# Editing an antibody Fv against a Paenibacillus HPt domain-containing protein

The target, an HPt domain-containing protein from Paenibacillus: MMDAHIPVLDEETISGIRELDGDGESELLRTLLNMFTSDTPLRIEALQKAIDNKDLAESAGVAHSLRSGSLGIGAQVLASVCAGIELHARQDNLAAAAALLPDVSAAYKEACSQLLSLL

The starting Fv, with heavy and light chains each numbered sequentially: VH: QVQLQQSGAELVKPGASVKLSCTPSGFTITNYIIQWVKQRPEQGLEWIGRIVPSSGRTKYDPKFQGKATITADTSSNTAYLQLSSLTSEDTAVYYCASPLFIPETFTIREYWGQGTTVTVSS VL: DIEMTQSPSSLGVSVGEKVTMSCKSSQNLILGNIKDSPLAWYQQKPGQSPKLLIYWASDRISGVPDRFTGTGSGTDFTLTISSVKAEDLAVYYCQQFLNPPFTFGAGTKLELK

The two are predicted to dock like this:
Amino acid sequence: MMDAHIPVLDEETISGIRELDGDGESELLRTLLNMFTSDTPLRIEALQKAIDNKDLAESAGVAHSLRSGSLGIGAQVLASVCAGIELHARQDNLAAAAALLPDVSAAYKEACSQLLSLL
Amino acid sequence: QVQLQQSGAELVKPGASVKLSCTPSGFTITNYIIQWVKQRPEQGLEWIGRIVPSSGRTKYDPKFQGKATITADTSSNTAYLQLSSLTSEDTAVYYCASPLFIPETFTIREYWGQGTTVTVSS
Amino acid sequence: DIEMTQSPSSLGVSVGEKVTMSCKSSQNLILGNIKDSPLAWYQQKPGQSPKLLIYWASDRISGVPDRFTGTGSGTDFTLTISSVKAEDLAVYYCQQFLNPPFTFGAGTKLELK
Repeated sequence: MMDAHIPVLDEETISGIRELDGDGESELLRTLLNMFTSDTPLRIEALQKAIDNKDLAESAGVAHSLRSGSLGIGAQVLASVCAGIELHARQDNLAAAAALLPDVSAAYKEACSQLLSLL
Repeated sequence: QVQLQQSGAELVKPGASVKLSCTPSGFTITNYIIQWVKQRPEQGLEWIGRIVPSSGRTKYDPKFQGKATITADTSSNTAYLQLSSLTSEDTAVYYCASPLFIPETFTIREYWGQGTTVTVSS
Repeated sequence: DIEMTQSPSSLGVSVGEKVTMSCKSSQNLILGNIKDSPLAWYQQKPGQSPKLLIYWASDRISGVPDRFTGTGSGTDFTLTISSVKAEDLAVYYCQQFLNPPFTFGAGTKLELK
């Protein structure tokens, strides 16, 4: 059943951001969210293109970059999906990598939804 | 099975206060945002506010500032909505809701409590 | 606050009809370079809690029939039911989740003719 699941946002990372923000204004969180929403859609598009072009090295590199950016804001489910794509690309299995692209989009949107609700 | 169980119906007098509860089963509230929504009889939905139970941080619609107080008690796994200085305008059904992401299927489920009816008698 | 305006307030339909309903926001619902808008659609049947149907303007929640389609971006959004079933008779609400307060529209009631 759905009685237990992994949080979309890493609580430790979010707590760290909130402590640096102090009370009330969420300026650091807003800055990080603005960067995340500006950059990540472009990288997801680049990942899609690299996979469509069957470019193994580019696919792995963009997925790695997406994972790193995701961890920085606490988007741990997204980071996990990106790690899976990177692994598939390194194993020369772009069909499996492509199958995870909808999951990248879903995890990203949910991370944004939860970050928006924290403002 | 995941559920949000809300406390029972309340019949209260004007000027009183009431505290409604929302207790999830199947998950721990510290990991999720709990929202509260008001619905007057035969009317639409109004977002009241939300709490982040892990930190206790809240956000309210300005219309409910001073009327509503949202709290959470992590030890009892329960969120609360307190309504103060009740008037007939507060007669409504009050819902709690929480979004859950299911990583195994990459799906969103949003769970809503059954609602608690508050009736403010004249 | 972002105001959400739904039209029509009610709509009479026959089973099998295609219906559309409108939701307009007082501000652009745009978040960075994300193509989809932070807008949700809910269904509420009589005596029941609201149920989330559509997320991010066009993403159907798992288990929602494919006859439900959300479209639109920016300020103008549409929910379409391609062939109405009796079980679809409900009130439909849109909600923006860009900025708190996360406001709802007033709803569109779908009734049997």

All structures and effects of edits were computational predictions, not measurements.

## The light-chain loops and the target's last helix

Introduced into this binder, light I34→M was a predicted improvement for binding. In CDR-L1, isoleucine had rested against target T37 and Y108. Methionine kept both and also reached C112, probably because its longer, flexible side chain could extend farther along this nonpolar patch. The mutant became the reference, the design to build on and compare against.

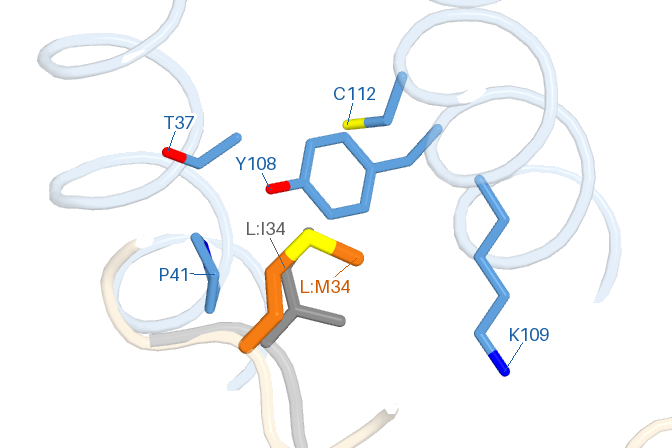
Light I34→M, with the old side chain gray, the new one orange, and target T37, P41, Y108, K109 and C112 blue. Each close-up shows one of several predicted models, with close polar atoms joined by dashes; the description keeps to bonds found in a majority of the models.

The bottom line on light W56→E was much poorer predicted binding. This CDR-L2 tryptophan had covered target K109, C112 and L116 while hydrogen bonding to S113 and the K109 backbone. The mutant could not be placed reliably and was dropped. Glutamate might seem a natural partner for K109, but charge apparently could not replace the broad indole ring.

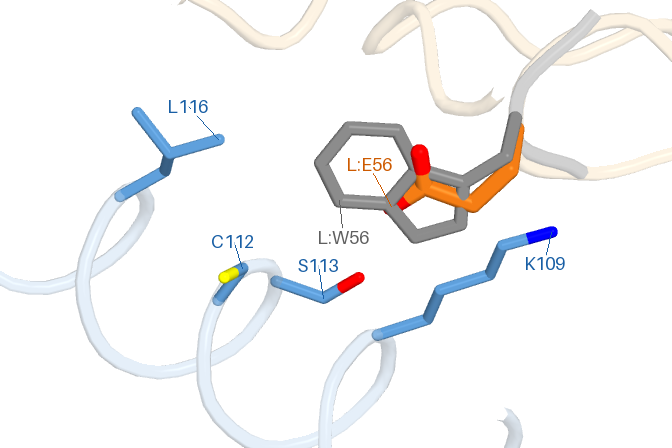
Light W56→E, laid onto the earlier design's pose, with target K109, C112, S113 and L116.

With heavy R57→Y, light M34→Y and light D59→W in place, the binder was predicted to fall far short of the reference. Heavy R57 had lain against target R18, light M34 had occupied the patch by Y108, and light D59 had formed a salt bridge with K109. Crowding by the new rings or loss of that bridge could have been responsible, but there was no trustworthy pose to examine. The reference stood.

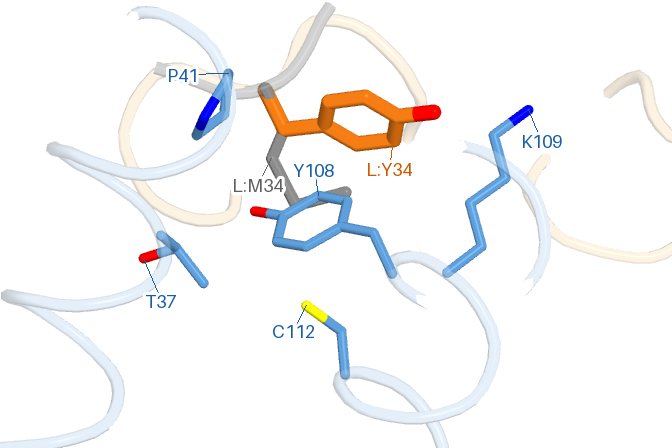
Light M34→Y with target T37, P41, Y108, K109 and C112.

## The heavy-chain loops and the target's N-terminal stretch

There was reason to expect that heavy F27→D, I33→T and P103→L made binding much weaker. Heavy F27 had made no lasting target contact, I33 had leaned on target S117 and L118, and heavy P103 had grazed target H5 and I6. The mutant's pose was too uncertain to explain the result, and it was discarded. An aromatic residue at heavy 27 often supports CDR-H1 from within, so the damage may have been partly indirect.

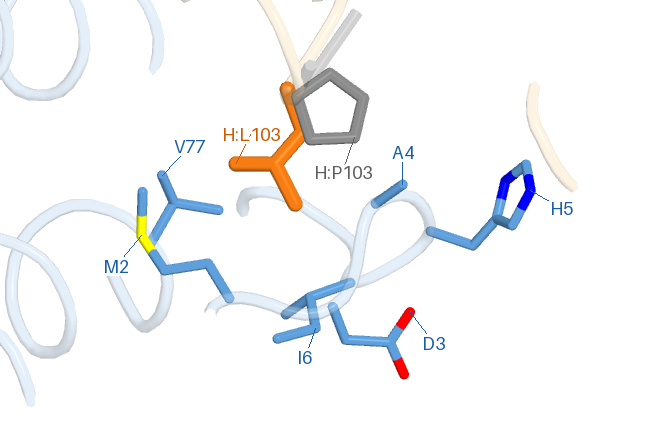
Heavy P103→L with target M2, D3, A4, H5, I6 and V77.

Once heavy N31→G, S54→G and P103→K were engineered in, the target was predicted to find the binder a tighter partner. The CDR-H3 lysine settled against target I6, which proline had only brushed, and heavy Y32 gained packing against I6 and P7. Heavy G31 stayed marginal to target P7, while heavy G54 gave up serine's hydrogen bond to E11. Closer packing along the N-terminal stretch plausibly outweighed that loss, though no edit could be credited alone. All three were carried forward.

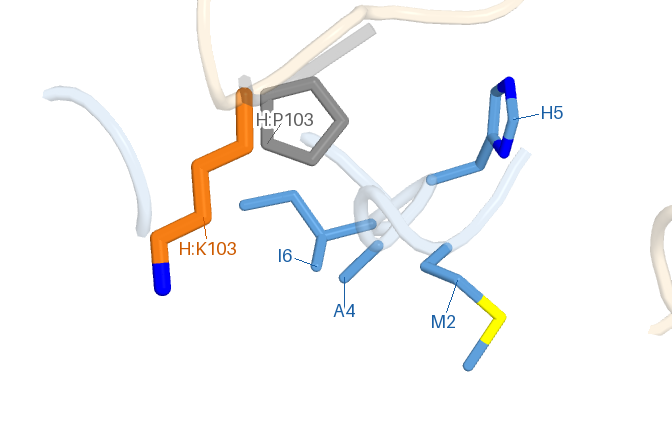
Heavy P103→K with target M2, A4, H5 and I6.

Introduced together, heavy Y32→R, heavy F106→P and light Y55→P were a large setback for predicted binding. Arginine preserved most of tyrosine's contacts with target H5, I6 and P7. Heavy F106, however, had spanned target V77, V81, D103, A106 and A107, and proline kept only D103. Light position 55 lost its hydrogen bonds to target E110 and S113, and heavy F101 came away from V8 and E110. The prolines may have distorted the backbone as well as removing rings. The mutant was set aside.

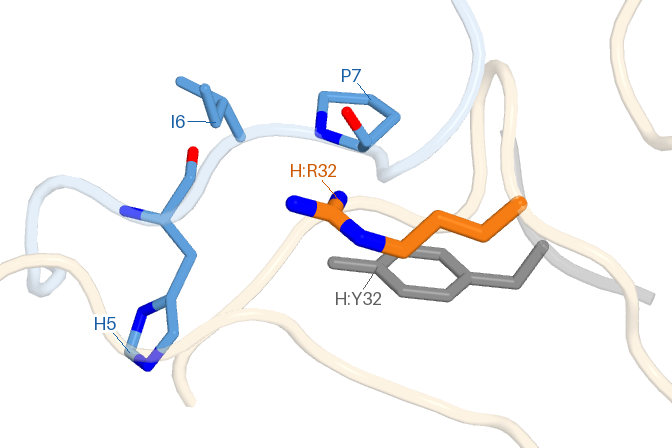
Heavy Y32→R with target H5, I6 and P7.

The verdict on heavy F101→Q was much poorer modelled binding. In CDR-H3, phenylalanine had lain against target V8 and E110. Glutamine kept V8 and reached V77 but lost E110. So large an effect from a lone edit suggested that a polar amide was a poor substitute for a ring beside these valines, even while touching them. Phenylalanine stayed.

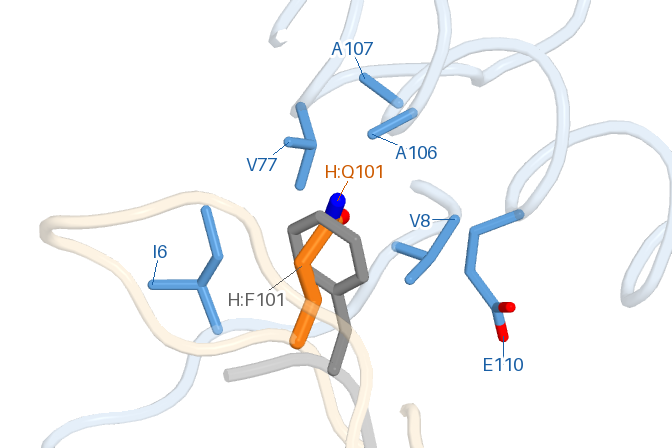
Heavy F101→Q with target I6, V8, V77, A106, A107 and E110.

## CDR-H2 and the region around target R18

Carrying heavy T30→K, R57→N and I102→S, the binder was predicted to outbind the reference. Heavy R57 had pressed its positive charge against target R18, whereas neutral asparagine only skimmed it. Heavy K30 made fuller contact with the acidic target E11 than threonine had, and heavy S102 loosened the contact with H5. Better electrostatics was a reasonable inference, although the edits were not separated. This mutant became the reference.

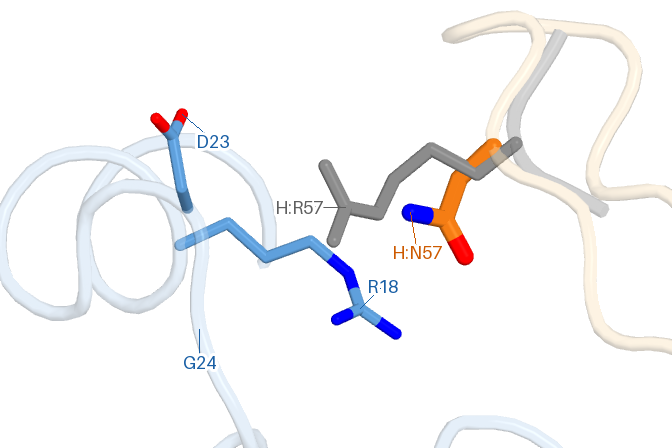
Heavy R57→N with target R18, D23 and G24.

Heavy R50→W, light D36→Y and light F102→L were together expected to make binding far weaker. Tryptophan removed another positive charge near target R18 and kept the hydrogen bond to the S117 backbone, but lost the one to L118. Light Y36 still touched target K109 but could not form aspartate's salt bridge, and light L102 remained against S117. The lost polar interactions may have cost more than any relief from repulsion gained. None of these edits was kept.

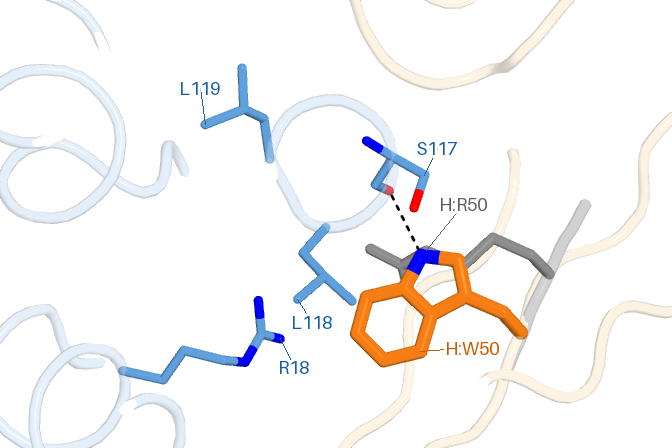
Heavy R50→W with target R18, S117, L118 and L119.

## CDR-H3 and the patch around target V77

With heavy N57→R, F101→L and F106→G built in, the binder was modelled as a much looser partner. Arginine restored the like-charge pairing with target R18. Leucine still reached target V8, V77 and E110 but lost a backbone hydrogen bond with I6, while glycine left V77, V81 and D103 without the ring that had covered them. Any of these changes could have contributed, and the reference was retained.

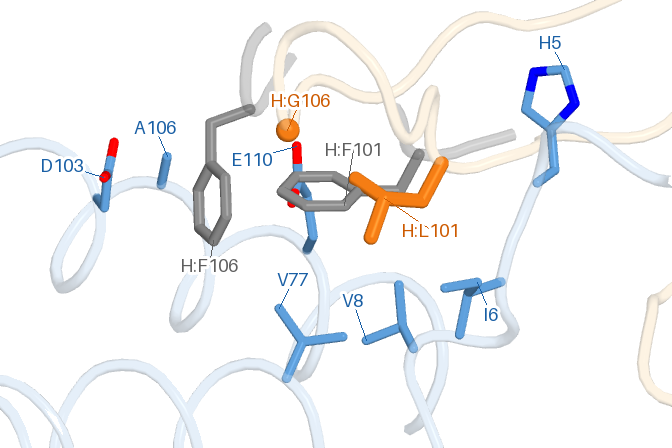
Heavy F101→L and F106→G with target H5, I6, V8, V77, D103, A106 and E110.

Introduced as a set, heavy S102→R, F106→L and I108→L were roughly neutral for predicted binding. Heavy L106 held only target D103, and heavy L108 drew back from E110. Meanwhile heavy R102 and Y32 gained packing against target H5, and heavy F101 spread onto A106 and A107, perhaps compensating. The ring at heavy 106 thus seemed replaceable in this setting, but the edits were not adopted.

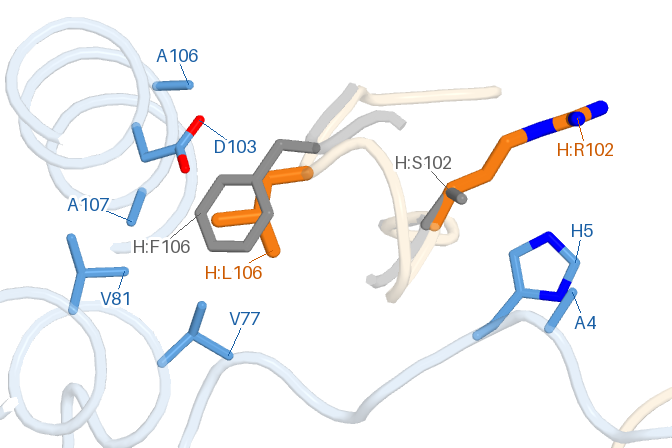
Heavy F106→L and S102→R with target A4, H5, V77, V81, D103, A106 and A107.

## The light chain from target K109 to the C-terminus

The upshot of light D36→E was essentially unchanged predicted binding. Both acids lay against target K109 and formed a salt bridge with it, so the flexible lysine presumably accommodated the extra methylene. The reference kept its aspartate.

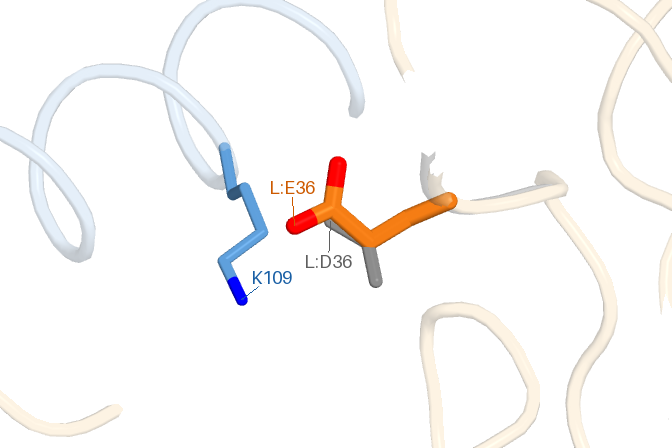
Light D36→E with target K109.

With light D36→E, Y55→M and P100→L in place, the binder appeared in the predictions to outbind the reference. Light E36 preserved the bridge to target K109, and the framework methionine only brushed E110 and S113. In CDR-L3, leucine sat against target S117 where proline had met L119, and light F102 gained L116. Against this, light M34, F97 and N99 lost contacts with target T37, L116 and R30, respectively, so the contacts did not clearly explain the gain. Since D36→E alone had been neutral, the other edits or the combination probably mattered. All three entered the reference.

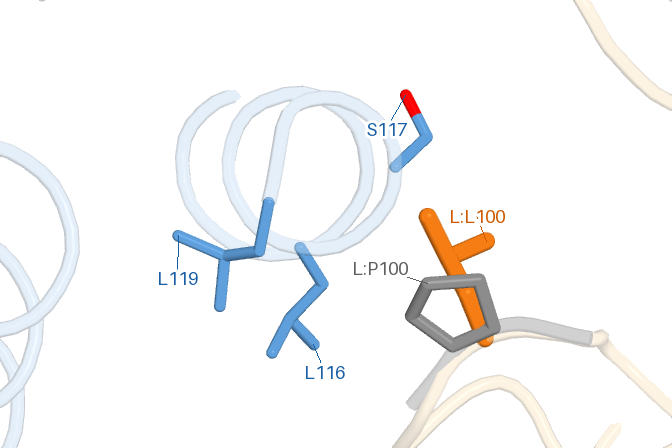
Light P100→L with target L116, S117 and L119.

## CDR-H1, CDR-H3 and the light-chain rim

There were grounds to expect weaker binding from heavy K30→N, Y32→N and S102→L. Heavy N30 lost lysine's already faint contact with target E11. Heavy N32 exchanged tyrosine's packing against target I6 and P7 for a hydrogen bond to H5. Heavy L102 hardly reached target A4, and heavy E104 lost its contact there. Thinner coverage of the N-terminal stretch was a plausible cause, and the mutant was dropped.

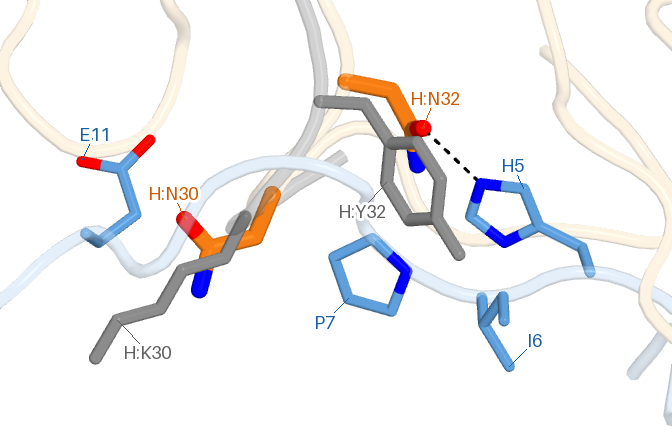
Heavy Y32→N and K30→N with target H5, I6, P7 and E11.

Once heavy F106→W, light N33→Q and light F97→L were engineered in, the target was predicted to find the binder a far looser partner. Tryptophan kept target V77, V81 and D103 and added a hydrogen bond to the D103 backbone. Light Q33 retained the backbone pairing with target T37 but lost both P41 and the hydrogen bond to the S38 backbone, while light L97 let go of S113. The visible losses pointed toward the light-chain edits, though tryptophan's bulk could not be ruled out. The reference stood.

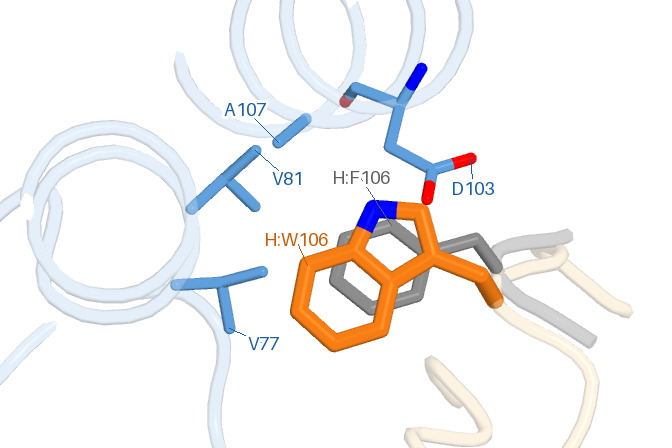
Heavy F106→W with target V77, V81, D103 and A107.

## The whole interface

The best design carried heavy T30→K, N31→G, S54→G, R57→N, I102→S and P103→K, with light I34→M, D36→E, Y55→M and P100→L. It was predicted to bind far better than the start, and its interface was modelled with confidence.

Its sequence: VH: QVQLQQSGAELVKPGASVKLSCTPSGFTIKGYIIQWVKQRPEQGLEWIGRIVPGSGNTKYDPKFQGKATITADTSSNTAYLQLSSLTSEDTAVYYCASPLFSKETFTIREYWGQGTTVTVSS VL: DIEMTQSPSSLGVSVGEKVTMSCKSSQNLILGNMKESPLAWYQQKPGQSPKLLIMWASDRISGVPDRFTGTGSGTDFTLTISSVKAEDLAVYYCQQFLNLPFTFGAGTKLELK

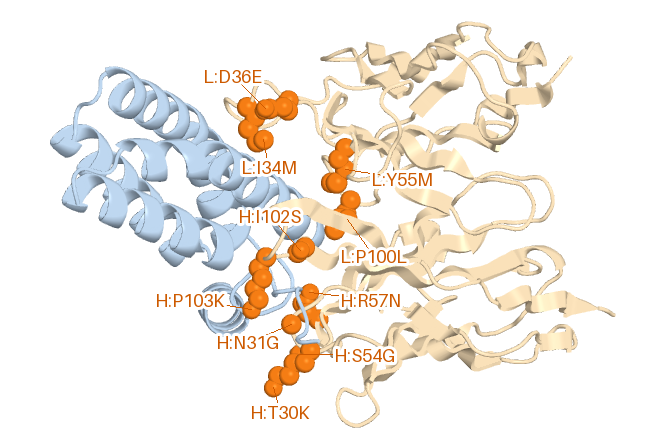
The final complex, with the target pale blue, the binder pale orange, and side chains that differ from the start as orange spheres.

The predictions most clearly favored keeping two aromatic anchors: heavy F101 against target V8, V77 and E110, and light W56 against target K109, C112 and S113. A lone polar replacement at either was very costly. They also preferred flexible, nonpolar methionine to isoleucine at light 34, beside target Y108, and accepted either acid at light 36, opposite K109.

Less directly, the combined edits favored an acid at light 59, tyrosine at heavy 32 and lysine at heavy 103 along the target's N-terminal stretch, and a small neutral residue at heavy 57 near R18. They supported keeping heavy R50 and light N33, both hydrogen bonded to the target backbone, and phenylalanine or possibly leucine at heavy 106. The changes to avoid were those found in the poorest predicted binders, notably polar replacements for the anchors, loss of the acids around target K109, and proline or glycine at heavy 106.